An arginine on one strand of the target, a PAS domain-containing protein from Rhodospirillales, hydrogen-bonds to the backbone of a 63-residue minibinder. Beside it lies a nonpolar patch rich in leucine and proline, where the binder's two helices rest.

Target sequence: MKRYTEEERQVWEEKNRALYEYWLSIHPDKTTLPGRQHLDPMDIPALLPNIWLVDVVQDPLRFRFRLFGTAHYAAMDRDCTGMWIDEAFPDFTRSGFDQDYINIVETKLPSYRKGSASYHIPNYKTIERIMLPLAENGTDVDMILALTVYF

Starting binder: MYEYMTKEELKEFKKWSKAWLRVLSYDGFDPDNATEEQKKDKEGPKDLMELAEKVLKRKEEQQ

Modelled complex:
């Protein structure tokens, strides 16, 4: 499912654009989301250090870190792999940072953001990140494929 | 980027890519209750990404 036009993506940071275009390329068809089974790290070796993955767990809806690329270790000062996001970052729910995640699950559409990285990552001024829905059954979002570049 | 890898690096990259995929297949991962296979597989993604960074640096230095 397409949310961003090619013209809009032309101004994105290169790795963000590349991952979005990869995600488009692995769709089984126009109405079916790709799942984790369609990912092949051999197709995107240059992107792997900046990738991170989140489990989407239902009933109730909750988010857990599955995997972090090495680029995120210096930025986060710790390894949050396997942690619930709301436990790793208590302000996740309270401050509404979870809204982009919830929107991706509900709409099945990607989310691109360029903005300040101020409060979690004091040595960086700006991030660009893309978050992309994955669904193993093609329909129900069960994972978020993400990439972040720090400036 | 593969053109900047040695033959041995490519062999390791392929091996660790399989581990990366296996980590995605688990029904969650709890370090306190992980199987020995799961513990071993978790190291593969780290090695994969470190190799990717090394090769990207090599590519940038040769351009």
């Amino acid at each position: 499912m397409k949310r961003y036009t090619e013209e809009e993506r032309q101004v994105w940071e290169e790795k963000n654009r590349a991952l979005y275009e990869y995600w488009l390329s692995i769709h089984p068809d126009k109405t079916t989301l790709p799942g984790r089974q369609h990912l092949d790290p051999m197709d995107i070796p240059a992107l792997l250090p900046n990738i991170w993955l989140v489990d989407v767990v239902q009933d109730p809806l909750r988010f857990r870190f599955r995997l972090f690329g090495t680029a995120h270790y210096a930025a986060m000062d710790r390894d949050c792999t396997g942690m619930w996001i709301d436990e790793a970052f208590p302000d996740f729910t309270r401050s509404g940072f979870d809204q982009d995640y919830i929107n991706i699950v509900e709409t099945k559409l990607p989310s691109y953001r360029k903005g300040s990285a101020s409060y979690h990552i004091p040595n960086y001024k700006t991030i660009e990140r893309i978050m992309l829905p994955l669904a193993e059954n093609g329909t129900d979002v069960d994972m978020i494929l993400a990439l972040t570049v720090y400036f | 980027m593969y053109e900047y890898m040695t033959k041995e690096e490519l062999k390791e990259f392929k091996k660790w890519s399989k581990a990366w995929l296996r980590v995605l297949s688990y029904d969650g991962f709890d370090p306190d209750n992980a199987t020995e296979e799961q513990k071993k597989d978790k190291e593969g993604p780290k090695d994969l990404m470190e190799l990717a960074e090394k090769v990207l640096k090599r590519k940038e230095e040769q351009q």

The arginine is target R66. All structures and binding effects here are computed, and however believable, none has been measured. Each round alters the working design, the best binder so far.

## Round 1: position 24

Binder L24, in helix 1, touches target L53 and makes backbone hydrogen bonds to target R36 and R66. What does L24F do?

Result: It is predicted to weaken binding greatly and is dropped. The ring adds contact with target R36 and L39, but binder W20 loses target L53, suggesting that the extra bulk crowds a neighbour.

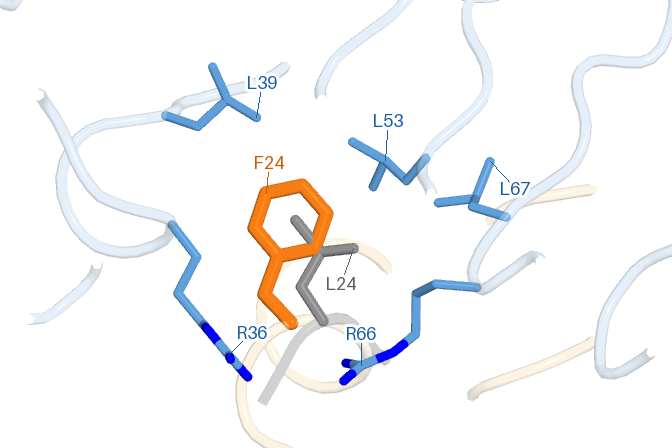
L24F near target R36, L39 and L53, with the old side chain gray, the new one orange and target residues blue. Dashes in these pictures mark polar contacts in a single prediction; only those that persist from model to model count as bonds in the text.

## Round 2: position 1

The binder's N-terminal M1 lies against target P45 and A46. How does M1Y fare?

Result: Tyrosine is predicted to destabilize the complex severely, so methionine stays. The same partners remain, but binder L56 loses target A46. A rigid ring may share this surface less easily than a flexible chain.

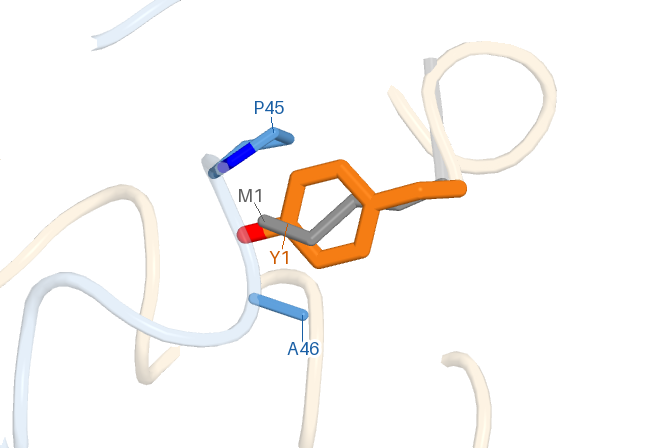
M1Y beside target P45 and A46.

## Round 3: positions 1, 10 and 13

Binder M1 touches target P45 and A46; in helix 1, L10 grazes target M42, and F13 covers target M42 and P45. What follows from M1R/L10I/F13M?

Result: The set is predicted to weaken binding and is discarded. Arginine trades methionine's packing for a salt bridge to target D43, and binder positions 2 and 13 also lose target P45. The charge pair probably cannot repay uncovering that proline.

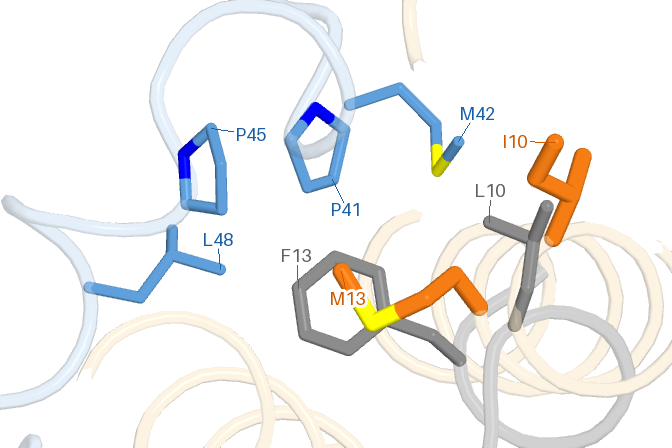
F13M and L10I near target M42 and P45.

## Round 4: positions 14, 48 and 49

Binder K14 rests on target M42. In helix 2, binder L48 meets target L48, while binder M49 spans target L48 and L67 through T70. What about K14E/L48A/M49L?

Result: These changes are predicted to destabilize the complex greatly and are dropped. No reliable bound arrangement emerges. Shortening and reshaping central nonpolar side chains could be responsible, but so could the charge reversal.

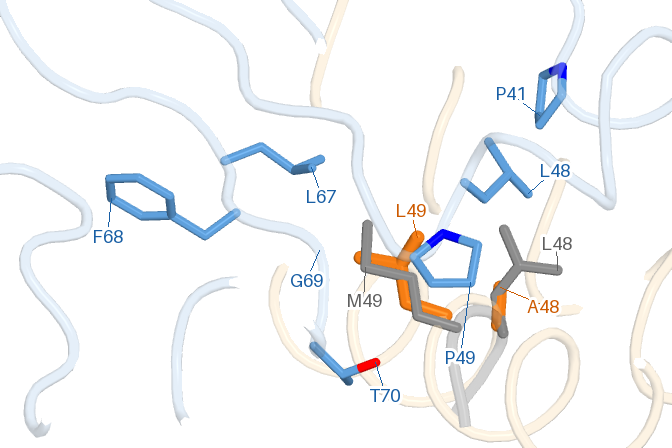
M49L and L48A near target L48, L67 and T70.

## Round 5: positions 25 and 27

Binder S25 ends helix 1 and brushes target R66; D27, in the following loop, has no lasting target contact. Does S25A/D27P matter?

Result: The pair is predicted to strengthen binding and joins the working design. The contacts do not explain why, since binder L24 even loses its backbone bond to target R66. Alanine favours helices and proline restricts the backbone, so they may steady the bound shape.

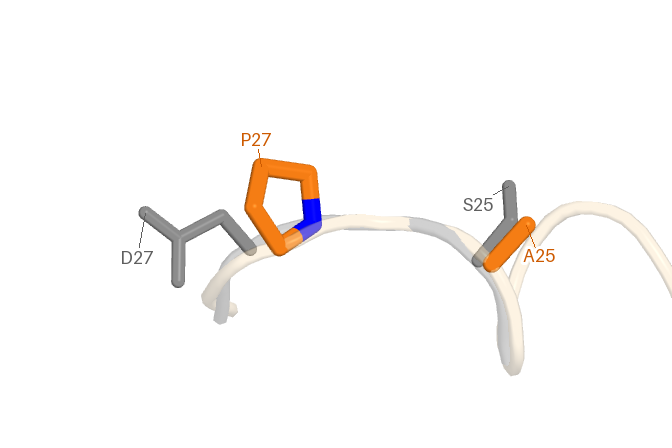
S25A and D27P, with no target residue close enough to draw.

## Round 6: positions 20, 28 and 48

Binder W20, in helix 1, contacts target L39, P41, L48, L53 and L67. Binder G28 skims target R64 and R66, and binder L48 touches target P41 and L48. How does W20F/G28S/L48M compare?

Result: Predicted to stabilize the complex, all three changes carry forward. Phenylalanine keeps target P41, L48 and L67, and methionine keeps leucine's partners. In the binder loop, Y26 gains a backbone bond to target R36 and F29 reaches target T81. A smaller ring may let the loop settle, though no single change can be credited.

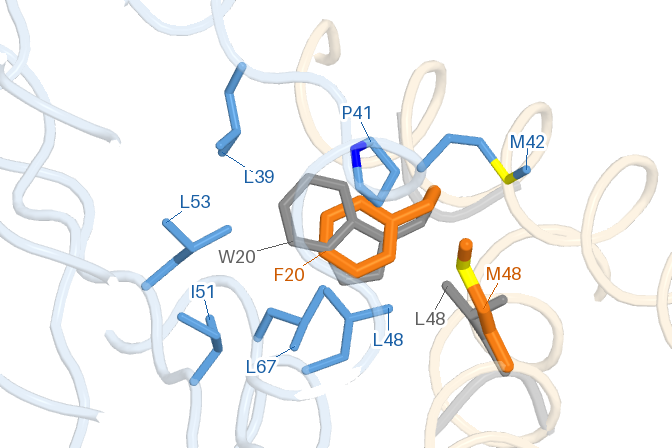
W20F and L48M near target P41, L48 and L67.

## Round 7: position 8

Binder E8, in helix 1, makes no persistent target contact. What does E8K do?

Result: Predicted binding is essentially unchanged, and E8 stays. Lysine finds no partner either, which probably makes the charge unimportant here.

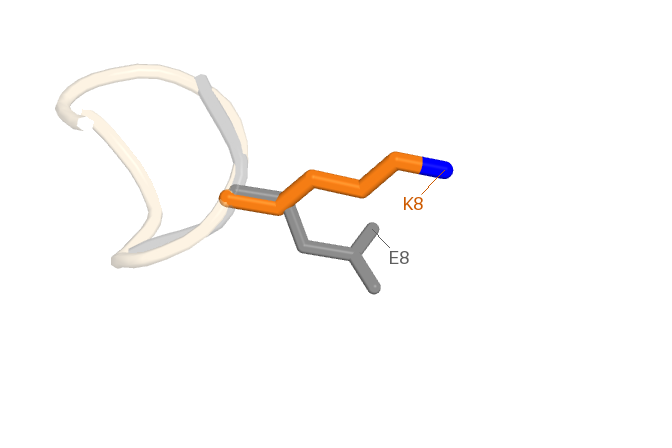
E8K, with no target residue near enough to show.

## Round 8: positions 1, 26 and 29

Binder M1 covers target P45 and A46, the binder's Y26 backbone bonds to target R36 and R66, and its F29 touches target R66 and T81. What comes of M1L/Y26F/F29Y?

Result: The trio is predicted to weaken binding sharply and is discarded. Leucine keeps methionine's partners, but binder F26 loses target R36 and binder Y29 leaves the surface. A loosened loop is a plausible cause.

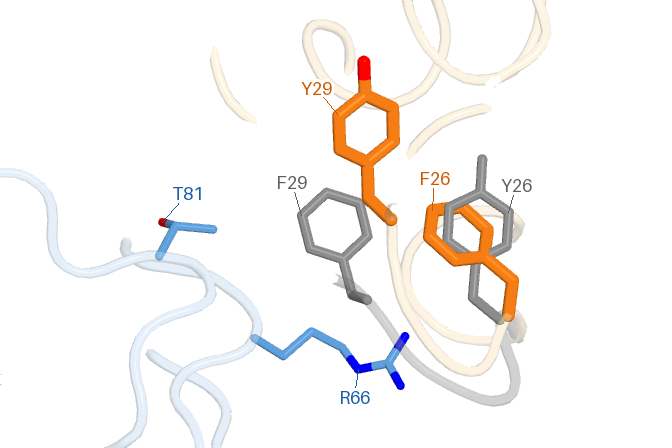
F29Y and Y26F near target R66 and T81.

## Round 9: positions 21 and 24

Binder L21 sits on target P41; binder L24 touches target L39 and L53 and bonds through its backbone to target R36. How does L21D/L24H fare?

Result: It is predicted to destabilize the complex greatly, so both leucines stay. Aspartate forms a salt bridge with target R36 and histidine leans on that arginine, but the binder's backbone bonds to it vanish, as does binder F29's packing. Polar groups seem to disrupt this largely nonpolar junction.

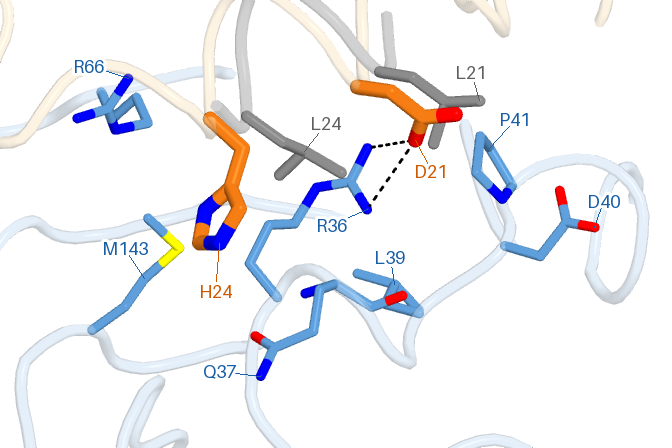
L24H and L21D near target R36, L39 and P41.

## Round 10: position 50

Binder E50, in helix 2, only just reaches target T70. Does E50K matter?

Result: The complex is predicted to be about as stable as before, and E50 remains. Lysine is equally peripheral, which likely explains the indifference.

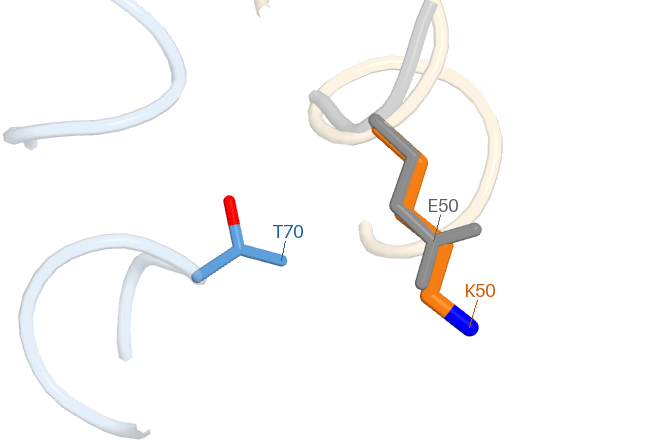
E50K beside target T70.

## Round 11: positions 2, 20 and 24

Binder Y2 touches target M42 and P45 and hydrogen-bonds to that methionine's backbone. Binder F20 contacts target P41, L48 and L67, and binder L24 meets target R36, L39 and L53. What about Y2L/F20W/L24M?

Result: Binding is predicted to weaken greatly, and nothing is kept. Tryptophan and methionine reach more of the target, while leucine cannot make tyrosine's hydrogen bond. That loss, or crowding between binder positions 20 and 24, may outweigh the added contact.

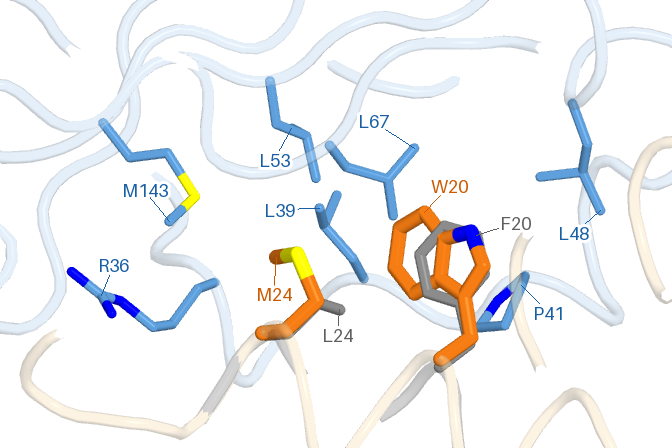
L24M and F20W near target L39, L53 and M143.

## Round 12: positions 17, 20 and 30

Binder S17 touches target M42, binder F20 sits among target P41, L48 and L67, and binder D30 grazes target R64. What does S17L/F20M/D30S do?

Result: The combination is predicted to destabilize the complex severely and is dropped. The binder cannot be placed with confidence, so a clash from leucine or the loss of the aromatic ring is only a guess.

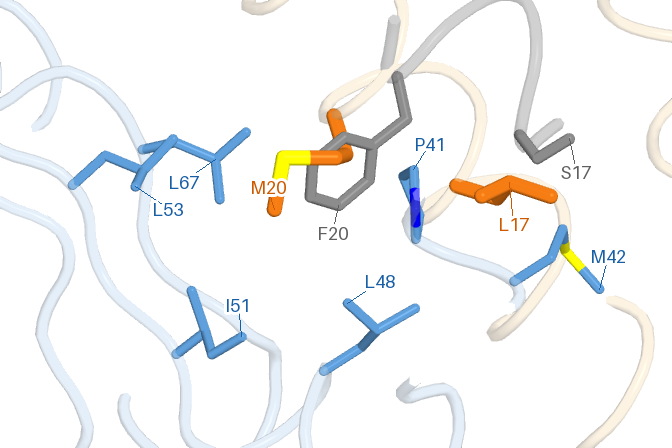
F20M and S17L near target P41, M42 and L48.

## Round 13: position 42

Binder K42, in helix 2, has no regular partner on the target. How does K42M compare?

Result: This change is predicted to strengthen binding and enters the working design. Methionine lightly brushes target R66, L67 and T81. Binder D30 gains a salt bridge to target R64, although binder L24 and F29 lose target L53 and T81, respectively. Removing a positive charge near the target's arginines may ease the approach.

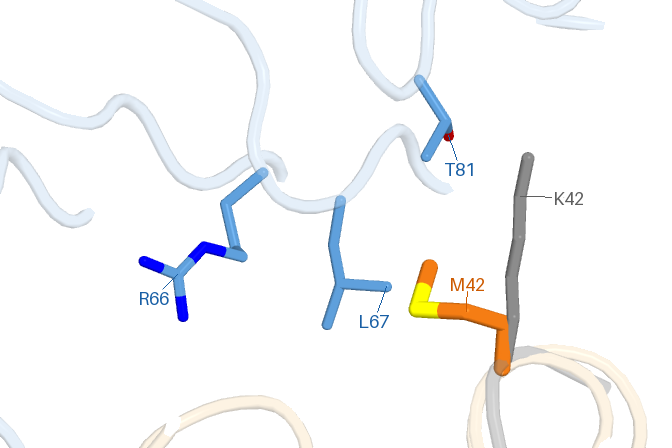
K42M near target R66, L67 and T81.

## Round 14: positions 21, 26 and 40

Binder L21 touches target P41, the binder's Y26 backbone bonds to target R36 and R66, and its K40 lacks a steady partner. What follows from L21K/Y26F/K40E?

Result: Predicted binding holds level, and the working design stands. Lysine keeps target P41 and adds a salt bridge to target D40, perhaps too exposed to gain much. Phenylalanine retains the backbone bonds, which need no hydroxyl, hinting that Y26F alone does not explain round 8.

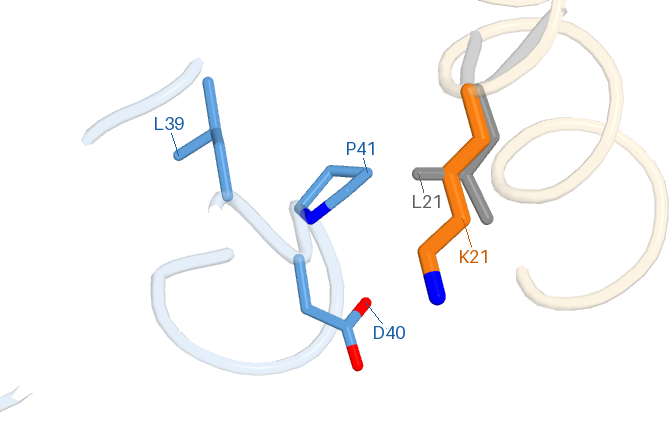
L21K beside target D40 and P41.

## Round 15: positions 20 and 27

Binder F20 contacts target P41, L48 and L67, while binder P27 skims target R66. What happens with F20W/P27D?

Result: Restoring these starting residues is predicted to destabilize the complex, so neither returns. Tryptophan regains target L39 and L53, but binder V23 loses its packing against target R66, and binder K46 its salt bridge to target D79. Either the larger ring or a more flexible loop could shift the fit.

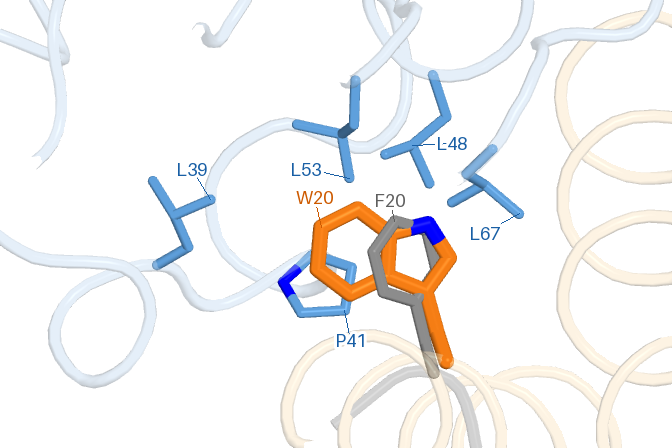
F20W among target L39, P41, L48, L53 and L67.

## Round 16: positions 23 and 56

Binder V23 lies against target R66 and bonds to it through the backbone; binder L56 touches target A46. How does V23D/L56M fare?

Result: The pair is predicted to weaken binding greatly and is discarded. Methionine keeps target A46, while aspartate keeps the backbone bond but loses the packing. Binder F20 loses target L48, and the salt bridge to target R64 breaks. Partly burying an unpaired charge may be the cost.

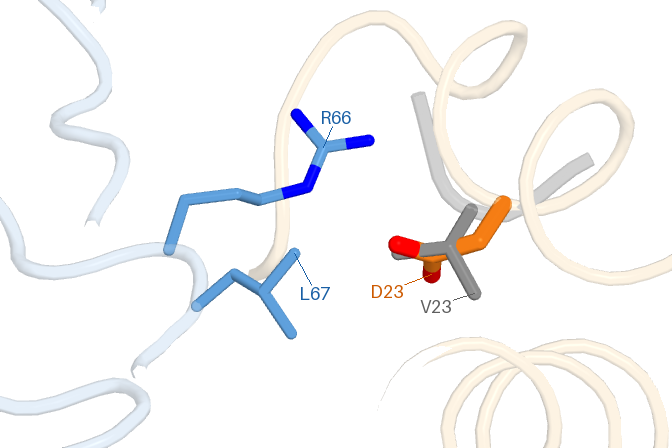
V23D beside target R66 and L67.

## Round 17: positions 46, 53 and 56

Along helix 2, binder K46 pairs with target D79, while binder E53 and L56 touch target P49 and A46, respectively. What does K46V/E53D/L56Q do?

Result: Little difference in stability is predicted, and the set is not adopted. Aspartate keeps target P49, but the salt bridge and the contact with target A46 disappear, suggesting that both are dispensable.

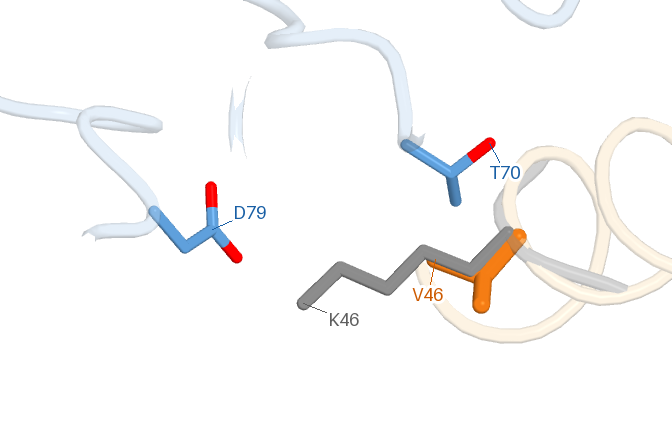
K46V near target T70 and D79.

## Round 18: position 20

Binder F20 reaches target P41, L48 and L67. What comes of F20V?

Result: Valine is predicted to destabilize the complex greatly, so phenylalanine stays. Of those partners only target P41 remains, and binder D30 loses target R64. Valine is probably too short to fill this nonpolar site.

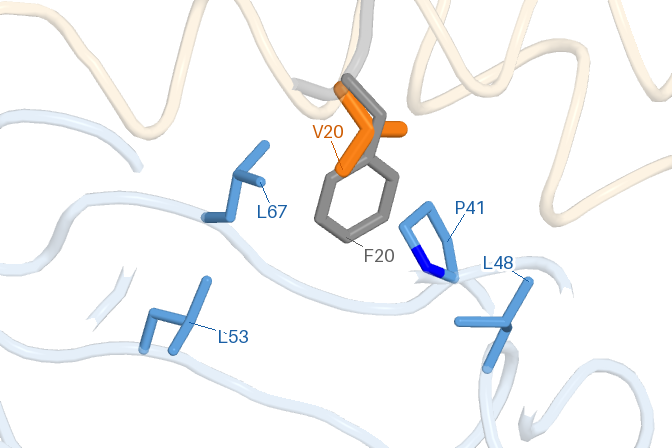
F20V near target P41, L48 and L67.

## What the target wants

The best design carries S25A/D27P, W20F/G28S/L48M and K42M, which together are predicted to strengthen binding greatly over the start.

Final binder: MYEYMTKEELKEFKKWSKAFLRVLAYPSFDPDNATEEQKKDMEGPKDMMELAEKVLKRKEEQQ

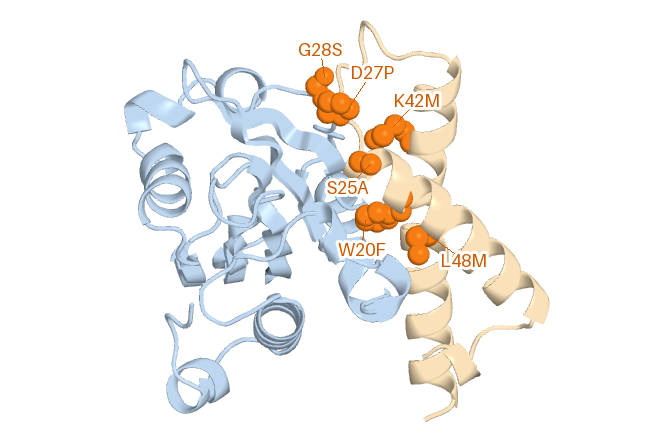
The final complex, target pale blue and binder pale orange, with side chains that differ from the start as orange spheres.

The predictions favour a nonpolar centre of well-matched size. At binder position 20, phenylalanine suits target P41, L48 and L67; valine appears too small, and tryptophan fares less well, though only compared alongside other changes. Leucine is preferred at 24, while methionines at 48 and 49 cover the adjoining surface. Binder M1, Y2 and F13 enclose target P45, with tyrosine also bonding to the backbone of target M42.

Target R36 and R66 engage the backbone of binder positions 23, 24 and 26. Around them, the predictions favour binder V23, the A25/P27 pair, F29 and methionine over lysine at 42, with binder D30 pairing with target R64.

They disfavour tyrosine at binder position 1, phenylalanine at 24, and combinations placing aspartate at 21 or 23. Charge reversals at 8 and 50 make little difference, and extra contacts or salt bridges do not by themselves ensure stronger predicted binding.